The target is a DUF4082 domain-containing protein from Ferruginibacter, or possibly one domain of it.

Target sequence: MKKIALSVTAALLLTSFFSCKKETGKPPAVIPVQQGAVEQLIKEADPTAASDGQTYELGVAFKSAVKGNIQTLKLHLPQSGEYRVTLWKVTDQSIIAGNQLACTHADGWKDSLVVNIPIDANTPYILSVNTKVFYYFNGSSTTFPFTKGDITLTGYAGKISREQLFPDLPLSQTPAGFVDFTFQPMQ

Starting nanobody, numbered sequentially along the chain: EVQLVESGGGVVQPGGSLRLSCAASGSNFTFLITAWYRQAPGKQRELVALIRPLGITESADSVKGRFTISRVNAKDTVYLQMNSLRPEDTALYYCYMLVSRNGVDGDYWGQGTLVTVSS

In silico complex, binder last:
């Protein structure tokens, strides 16, 4: 028998041999897409539309229990228009993705953009929107952390800026409901 | 209708502290901007500090580091903590609020509370 050291490689191979038969077996079952956690958080709230003459980078901080993809981005804002939405990695404040997303205002959360952005497990991110107009709550009803499916929302963040800058100010009386996302876990 | 009632003014020595309060009365309103203004004798009314809807605060340069504005939404009350008071802080202090009510914005002023800083 020929030394299979080579075919050990095989694993490669079993490939090899092994096969090289195709892979085999059935495709993995599709794991359902998880709907937006921000939308659930504010489901019972009655927010106030506001503007104070400043442009804000306003966002929600979150992490996922598992690896997966942000499938869609969503908006809920009091004025229709085109808005810059940015995904940030908190640890180094880097931009993972930047997108423009329309808001029609008609139904809130009805506008979405398919993006399919991979994110890591247990890694802090911020998803933000740049806007002059926003919703907020005048009260203390928001409770963090808030978990829906694999997504845990950990707080809101903001910055007064027209430019794409990392929203580094935690908001203690936080507006809610201006940016959200759907999530497809990998497991 | 919203009414604002200030309190906490008085006479203090230089270097002293005071805490002003402004209580809003009424129902079904939401704070947008809340602020303190002051008017010294013979001078124009000036902004001292404000809170934006998202809780970001701003203060006049003349009071930075000495005065702190805060808001407790559950009590419908805005505060001004004044530390290291100086004679030039002597003024009538006014509470100001911009609020939203049923989607309509309205602004309101208090009648003022007097702060006198003298030895």
């Amino acid at each position: 028998m020929k030394k299979i050291a080579l075919s050990v490689t095989a694993a490669l191979l079993l490939t090899s041999f092994f096969s090289c038969k195709k892979e085999t077996g059935k495709p993995p079952a599709v794991i359902p897409v998880q709907q937006g956690a921000v939308e659930q958080l504010i489901k019972e709230a009655d927010p106030t539309a506001a503007s104070d003459g400043q442009t804000y980078e306003l966002g929600v901080a979150f992490k996922s229990a598992v690896k997966g993809n942000i499938q869609t981005l969503k908006l809920h804002l009091p004025q229709s228009g085109e808005y810059r939405v940015t995904l940030w990695k908190v640890t180094d404040q880097s931009i993972i993705a930047g997108n423009q997303l329309a808001c029609t205002h008609a139904d809130g959360w009805k506008d979405s953009l398919v993006v399919n952005i991979p994110i890591d497990a247990n890694t802090p991110y911020i998803l933000s929107v740049n806007t002059k107009v926003f919703y907020y709550f005048n009260g203390s009803s928001t409770t963090f952390p808030f978990t829906k499916g694999d997504i845990t929302l950990t707080g809101y963040a903001g910055k007064i800026s027209r430019e794409q800058l990392f929203p580094d100010l935690p908001l203690s009386q936080t507006p809610a409901g201006f940016v959200d996302f759907t999530f497809q876990p990998m497991q | 209708e919203v009414q604002l009632v200030e309190s906490g003014g008085g006479v203090v020595q230089p270097g002293g502290s005071l805490r002003l309060s402004c209580a809003a009365s009424g129902s079904n309103f939401t704070f947008l901007i809340t602020a303190w203004y002051r008017q010294a004798p013979g001078k124009q009314r000036e902004l001292v500090a404000l809170i934006r809807p998202l809780g970001i605060t701003e203060s006049a340069d003349s009071v930075k580091g000495r005065f702190t504005i805060s808001r407790v939404n559950a009590k419908d009350t805005v505060y001004l903590q004044m530390n290291s008071l100086r004679p030039e802080d002597t003024a009538l202090y006014y509470c100001y609020m911009l609020v939203s009510r049923n989607g309509v914005d309205g602004d309101y002023w208090g009648q003022g509370t007097l702060v006198t800083v003298s030895s």

Every structure and every effect on binding described here comes from computation, not measurement.

Mutating leucine 54 to valine, in the binder's CDR2 loop, is predicted to leave binding to the target about unchanged. Leu54 rests against the target's Tyr56, Leu58 and Phe134. The shorter valine keeps these neighbours and adds Leu171, while a hydrogen bond from the binder's Thr30 to the target's Thr48 disappears. This hydrophobic patch seems to accept either branched aliphatic side chain, and the starting nanobody remains the working design.

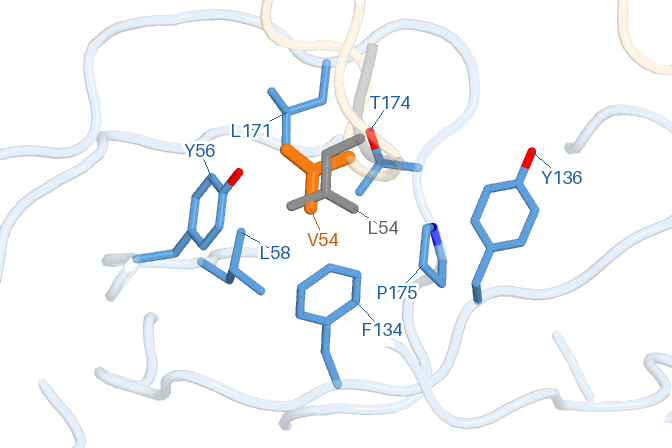
Leucine 54 to valine, with the old side chain in gray, the new one in orange and target residues, including Tyr56, Leu58, Phe134 and Leu171, in blue. In every panel, a dashed line is a polar contact in that particular model; the discussion ignores those that don't recur across predictions.

According to the prediction, changing arginine 52 to isoleucine together with proline 53 to tryptophan, both in CDR2, makes the binder worse at holding the target. In the working design, Arg52 forms a salt bridge with the target's Asp52, and Pro53 lies against the target's Asp52, Phe134 and Tyr136. The mutant cannot be placed reliably on the target. Isoleucine has no charge to offer the aspartate and tryptophan is far bulkier than proline, but this mutant cannot separate the two effects. Both mutations are dropped.

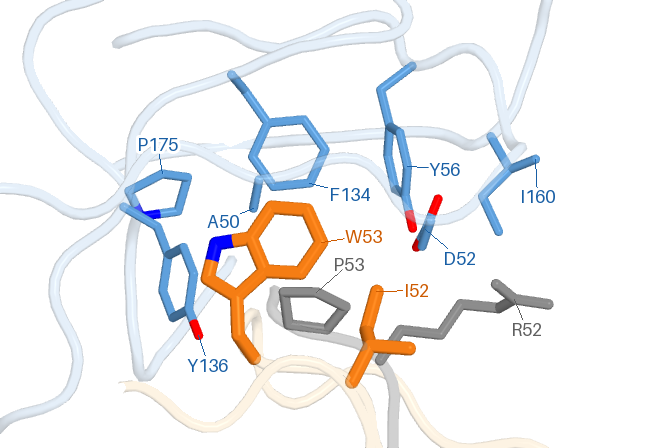
Arginine 52 to isoleucine and proline 53 to tryptophan, laid onto the earlier design's pose near the target's Asp52, Tyr56, Phe134 and Tyr136.

After mutation of arginine 52 to lysine alone, the predicted affinity for the target is lower. Lysine preserves the positive charge that pairs with the target's Asp52, yet no trustworthy binding arrangement emerges. Charge alone therefore appears insufficient. Arginine reaches farther, and its flat guanidinium group can engage both oxygens of a carboxylate, a geometry that the lysine amine cannot reproduce. Arg52 stays.

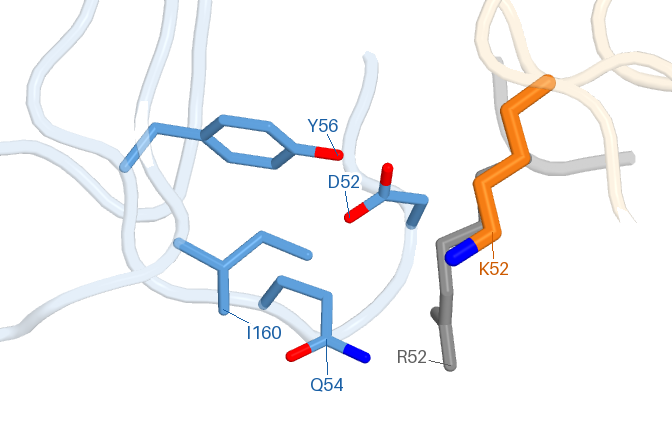
Arginine 52 to lysine, beside the target's Asp52, Gln54 and Tyr56.

Combining arginine 52 to alanine with serine 100 to aspartate, in CDR3, weakens the modelled binding. Alanine cannot make the salt bridge to the target's Asp52, and the aspartate replaces a serine that only grazes the target's Thr48. The position of the binder again becomes uncertain. Loss of the arginine would fit the preceding results, although the added negative charge may contribute too. Neither mutation is kept.

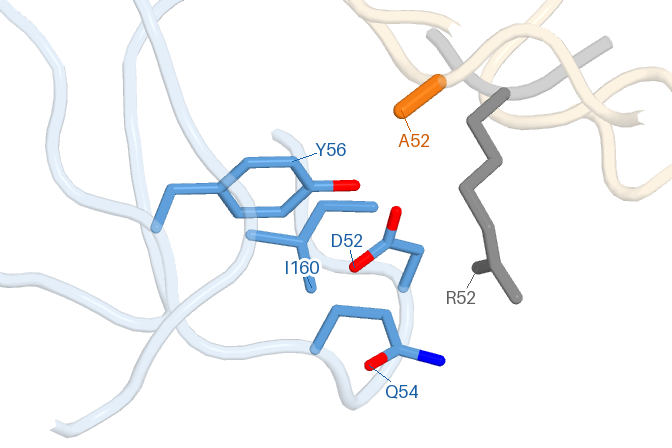
Arginine 52 to alanine, with the target's Asp52, Gln54, Tyr56 and Ile160.

Changing threonine 30 to lysine in CDR1 and isoleucine 56 to phenylalanine in CDR2 makes the binder better at holding the target, according to the prediction. Thr30 hydrogen-bonds to the target's Thr48 and touches Tyr136 and Asn138. Lys30 stays against Thr48 and Asn138, but reaches the target's Asp46 with a salt bridge and a hydrogen bond to its backbone.

At the binder's position 56, isoleucine meets the target's Tyr56, Ile160 and Leu169, and phenylalanine extends this footprint to Gly158, Lys159 and Leu171. A flat ring plausibly suits the surface next to a glycine, which has no side chain to get in the way. Either mutation could supply the gain, and both enter the working design.

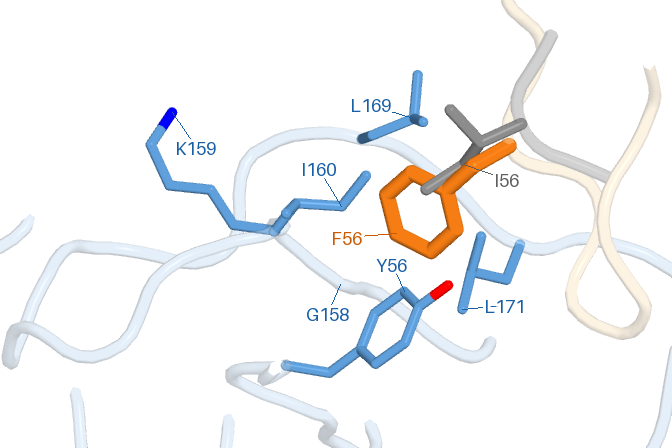
Isoleucine 56 to phenylalanine, among the target's Tyr56, Gly158, Lys159, Ile160, Leu169 and Leu171.

After mutation of phenylalanine 31 to isoleucine in CDR1, the computed affinity is about the same. Phe31 leans on the target's Asn138, whereas isoleucine only brushes Tyr136 and Asn138. The binder's Lys30 also loses its salt bridge and hydrogen bond to the target's Asp46. Since little changes overall, neither the ring nor those polar links seem essential. The mutation is not adopted.

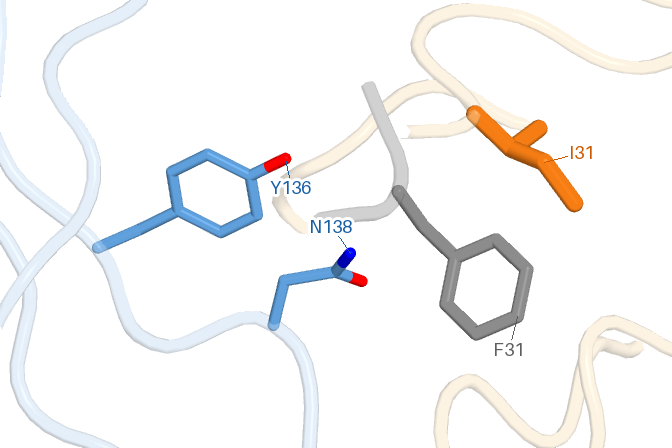
Phenylalanine 31 to isoleucine, near the target's Tyr136 and Asn138.

Mutating proline 53 to leucine is predicted to strengthen binding. Both residues sit against the target's Phe134 and Tyr136, so the visible differences lie elsewhere. The binder's Leu54 gains the target's Leu171 and Ala176, and Lys30 settles against Tyr136 while giving up its links to Asp46. The binder's Phe31 leaves Asn138. Leucine offers the aromatic rings a flexible nonpolar surface, and removing proline's backbone constraint may let the loop seat more closely. Leu53 joins the working design.

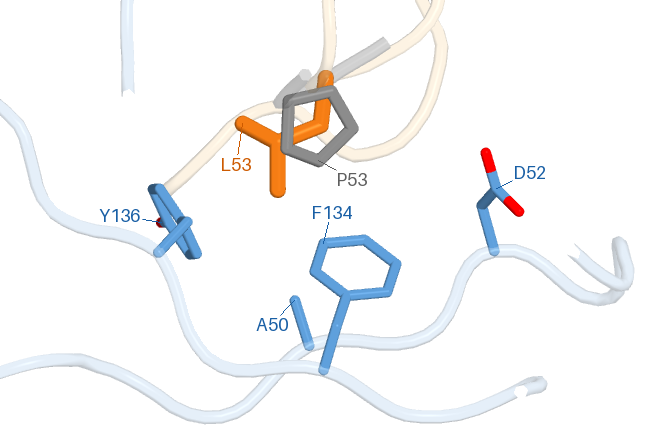
Proline 53 to leucine, with the target's Ala50, Asp52, Phe134 and Tyr136.

In the prediction, changing phenylalanine 56 to leucine leaves the binder worse at holding the target. Leucine still reaches the target's Tyr56, Ile160, Leu169 and Leu171, but falls short of Gly158 and Lys159, and the binder's Leu54 loses Ala176. The isoleucine originally at this position misses that glycine and lysine too. This suggests that the breadth of the ring matters beyond simple hydrophobicity, and that phenylalanine contributes to the earlier double mutant's gain. Phe56 is retained.

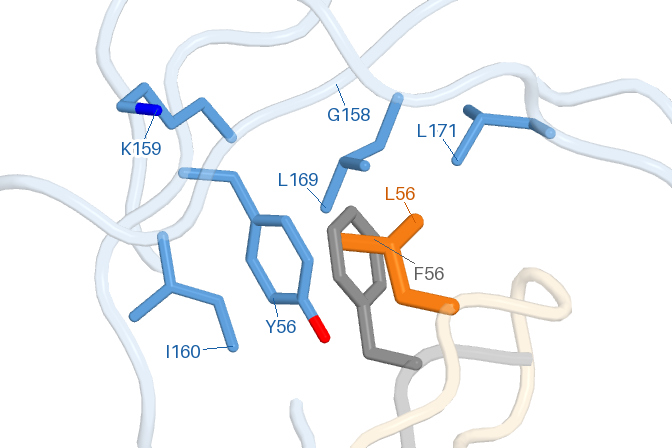
Phenylalanine 56 to leucine, beside the target's Tyr56, Gly158, Lys159, Ile160, Leu169 and Leu171.

With leucine 53 mutated to tryptophan, the expected affinity is essentially unchanged. The indole keeps the target's Tyr136 but exchanges Phe134 for Gln173, and the binder shifts on the target. Its Leu32 now lies against Ala50 and Tyr136, its Ser100 forms a backbone hydrogen bond with Tyr136, and its Leu54 loses Ala176. These gains and losses seem to balance. Tryptophan is thus tolerated here, which points to the loss of Arg52 as the likelier problem in the earlier mutant containing Trp53. The working design keeps leucine.

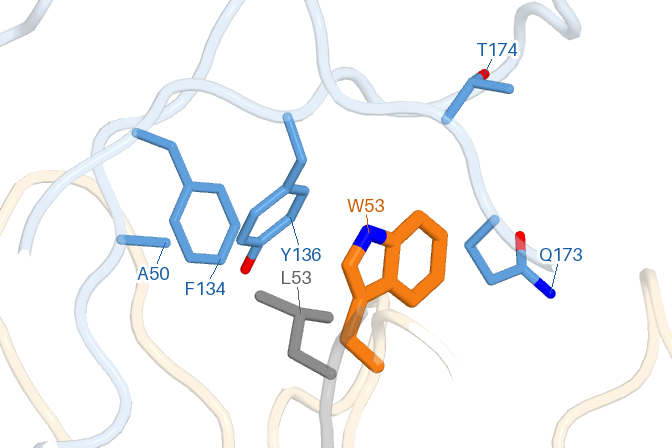
Leucine 53 to tryptophan, with the target's Phe134, Tyr136 and Gln173.

Mutating leucine 54 to tyrosine greatly weakens the predicted binding. Leu54 is by now surrounded by the target's Tyr56, Leu58, Phe134, Leu171 and Ala176, and with tyrosine no dependable model of the complex is obtained. A long, rigid side chain tipped with a hydroxyl probably fits poorly in this nonpolar pocket, where the hydroxyl could be buried without a partner. The mutation is discarded.

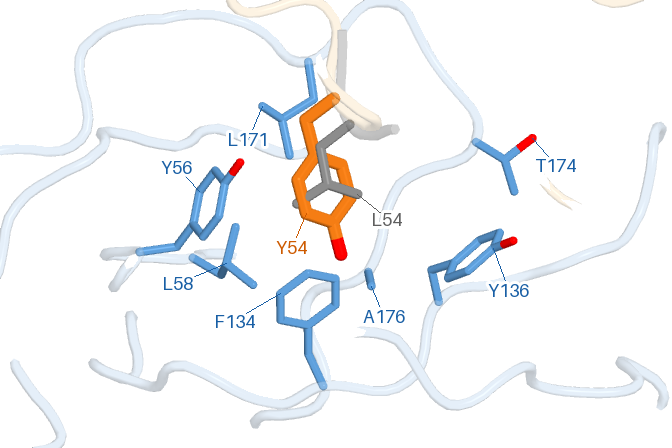
Leucine 54 to tyrosine, among the target's Tyr56, Leu58, Phe134, Leu171 and Ala176.

According to the prediction, pairing leucine 54 to phenylalanine with phenylalanine 56 to leucine makes the binder worse at holding the target. Phe54 keeps all of leucine's neighbours and adds a hydrogen bond between its backbone and that of the target's Ser172, while the binder's Ile33 comes against Asp52. Leu56, however, retains only the target's Ile160 and Leu169. Because Leu56 is unfavourable by itself, the decline cannot be pinned on Phe54. The pocket can apparently house a ring without a hydroxyl, but that does not rescue the pair, and neither mutation is carried forward.

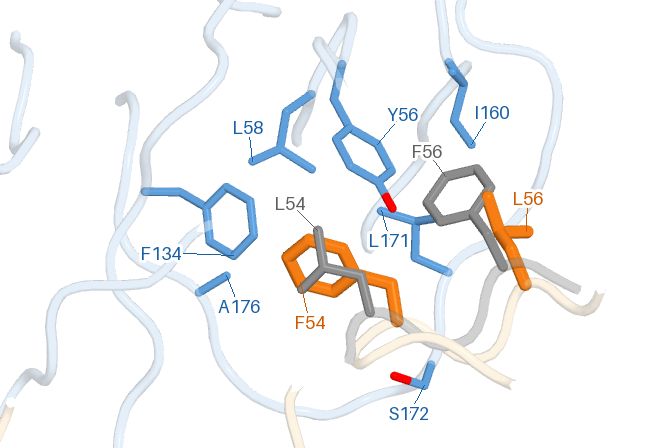
Leucine 54 to phenylalanine and phenylalanine 56 to leucine, near the target's Tyr56, Leu58, Phe134, Ile160 and Ser172.

After mutation of phenylalanine 31 to valine, the modelled affinity is higher. Neither residue makes lasting contact with the target in this background, and the binder's Leu54 actually loses the target's Leu58 and Leu171. The contacts do not explain the gain. An effect on the shape of CDR1 is possible, although the similar isoleucine made no difference in an earlier background. Val31 becomes part of the working design.

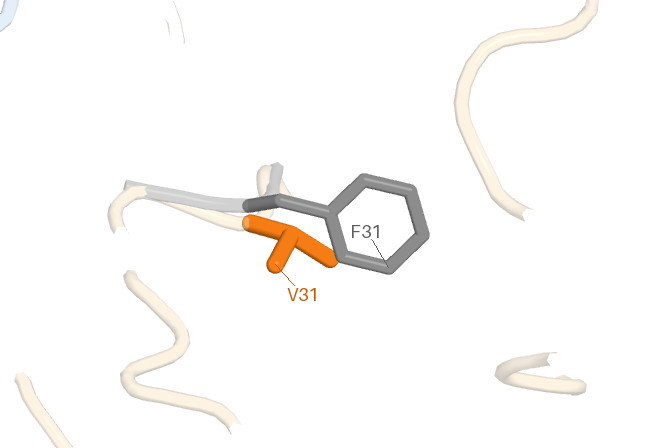
Phenylalanine 31 to valine, with no target residue close enough to be drawn.

Mutating leucine 54 to methionine is predicted to weaken binding sharply. Leucine touches the target's Tyr56, Phe134 and Ala176; methionine trades Ala176 for Leu58 and Leu171, and the whole binder moves. Its Leu32 gains Tyr136, but Lys30 comes away from Thr48 and Leu53 from Phe134. The longer, unbranched chain may fill the pocket at the expense of neighbouring interactions, so a wider reach at one residue need not improve the interface. Leu54 stays.

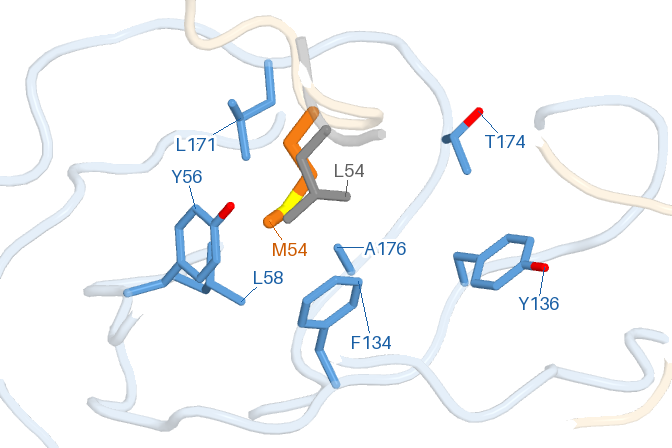
Leucine 54 to methionine, with the target's Tyr56, Leu58, Phe134, Leu171 and Ala176.

The prediction has the binder holding the target less well when arginine 101 is changed to glutamine in CDR3. Neither side chain touches the target consistently, and the contacts offer no explanation. The lost positive charge might act at a distance or through the conformation of the loop. The working design keeps Arg101.

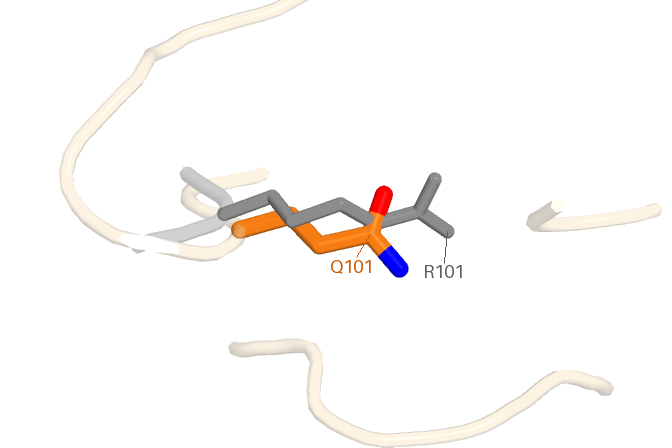
Arginine 101 to glutamine, with no target residue near enough to be shown.

After mutation of leucine 32 to alanine in CDR1, the computed affinity is much lower. Leu32 only skims the target's Ala50, Ser51 and Asp52, and alanine loses even that. The binder's Lys30 also parts from Tyr136, though its Leu54 regains Leu58. The penalty is out of proportion to such light contact, suggesting that leucine's bulk helps support the binding loops. The mutation is set aside.

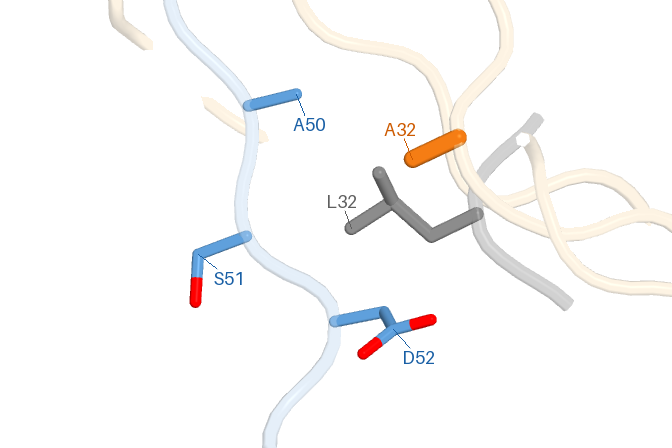
Leucine 32 to alanine, beside the target's Ala50, Ser51 and Asp52.

Mutating leucine 53 to glutamate greatly weakens the expected binding. Leucine lies against the target's Phe134 and Tyr136, whereas the glutamate mutant finds no convincing placement. Proline, leucine and tryptophan all present nonpolar surface here. A carboxylate would probably have to shed water against the aromatic rings, and might also be repelled by the target's nearby Asp52. Leu53 is retained.

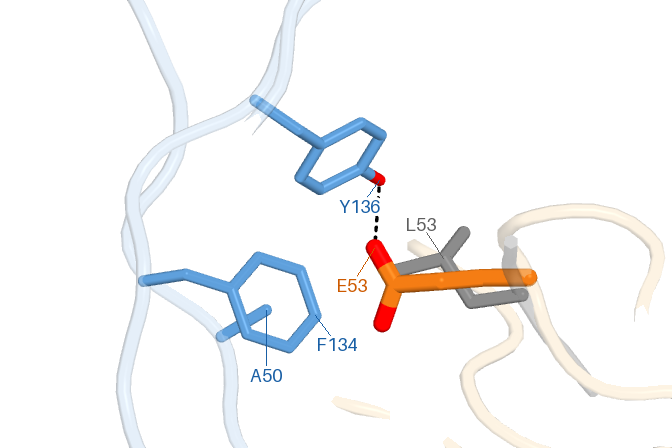
Leucine 53 to glutamate, near the target's Ala50, Phe134 and Tyr136.

The best design overall carries threonine 30 to lysine, phenylalanine 31 to valine, proline 53 to leucine and isoleucine 56 to phenylalanine. It is predicted to bind far better than the starting nanobody, although its modelled interface is only moderately certain.

Final sequence: EVQLVESGGGVVQPGGSLRLSCAASGSNFKVLITAWYRQAPGKQRELVALIRLLGFTESADSVKGRFTISRVNAKDTVYLQMNSLRPEDTALYYCYMLVSRNGVDGDYWGQGTLVTVSS

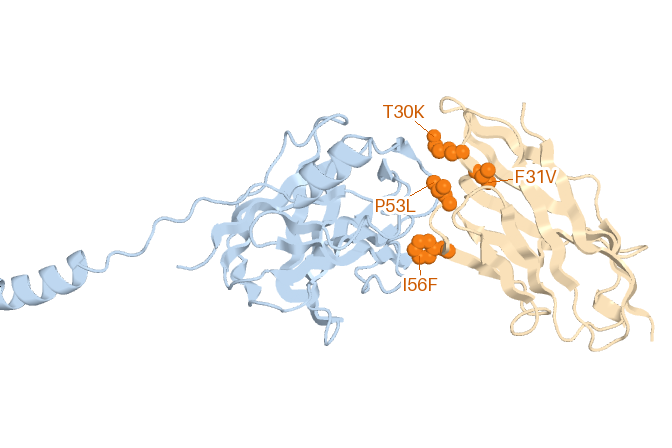
The whole final complex, with the target in pale blue, the binder in pale orange and the side chains that differ from the start as orange spheres.

For this target, the predictions favour an interface carried mainly by CDR2, with a salt bridge beside a run of hydrophobic side chains. Binder position 52 calls for arginine, which pairs with the target's Asp52 and rests on Gln54. Position 53 needs nonpolar surface against Phe134 and Tyr136, with leucine preferred to proline and matched by tryptophan. Position 54 suits a compact, branched residue against the target's Tyr56, Phe134 and Ala176: leucine, or valine in the starting background. Position 56 favours phenylalanine, spread across the target's Tyr56, Gly158 to Ile160, Leu169 and Leu171.

Around this core, the binder's Lys30 lies along the target's Thr48, Ala50 and Tyr136 with no lasting salt bridge, and its framework Asn73 hydrogen-bonds to Gln173, though neither is tested alone. The predictions also favour Val31, Leu32 and Arg101 in the binder, despite little or no direct contact. They argue against replacing Arg52 even with lysine, placing glutamate at 53, putting tyrosine or methionine at 54, exchanging the ring at 56 for leucine, or trimming Leu32 to alanine.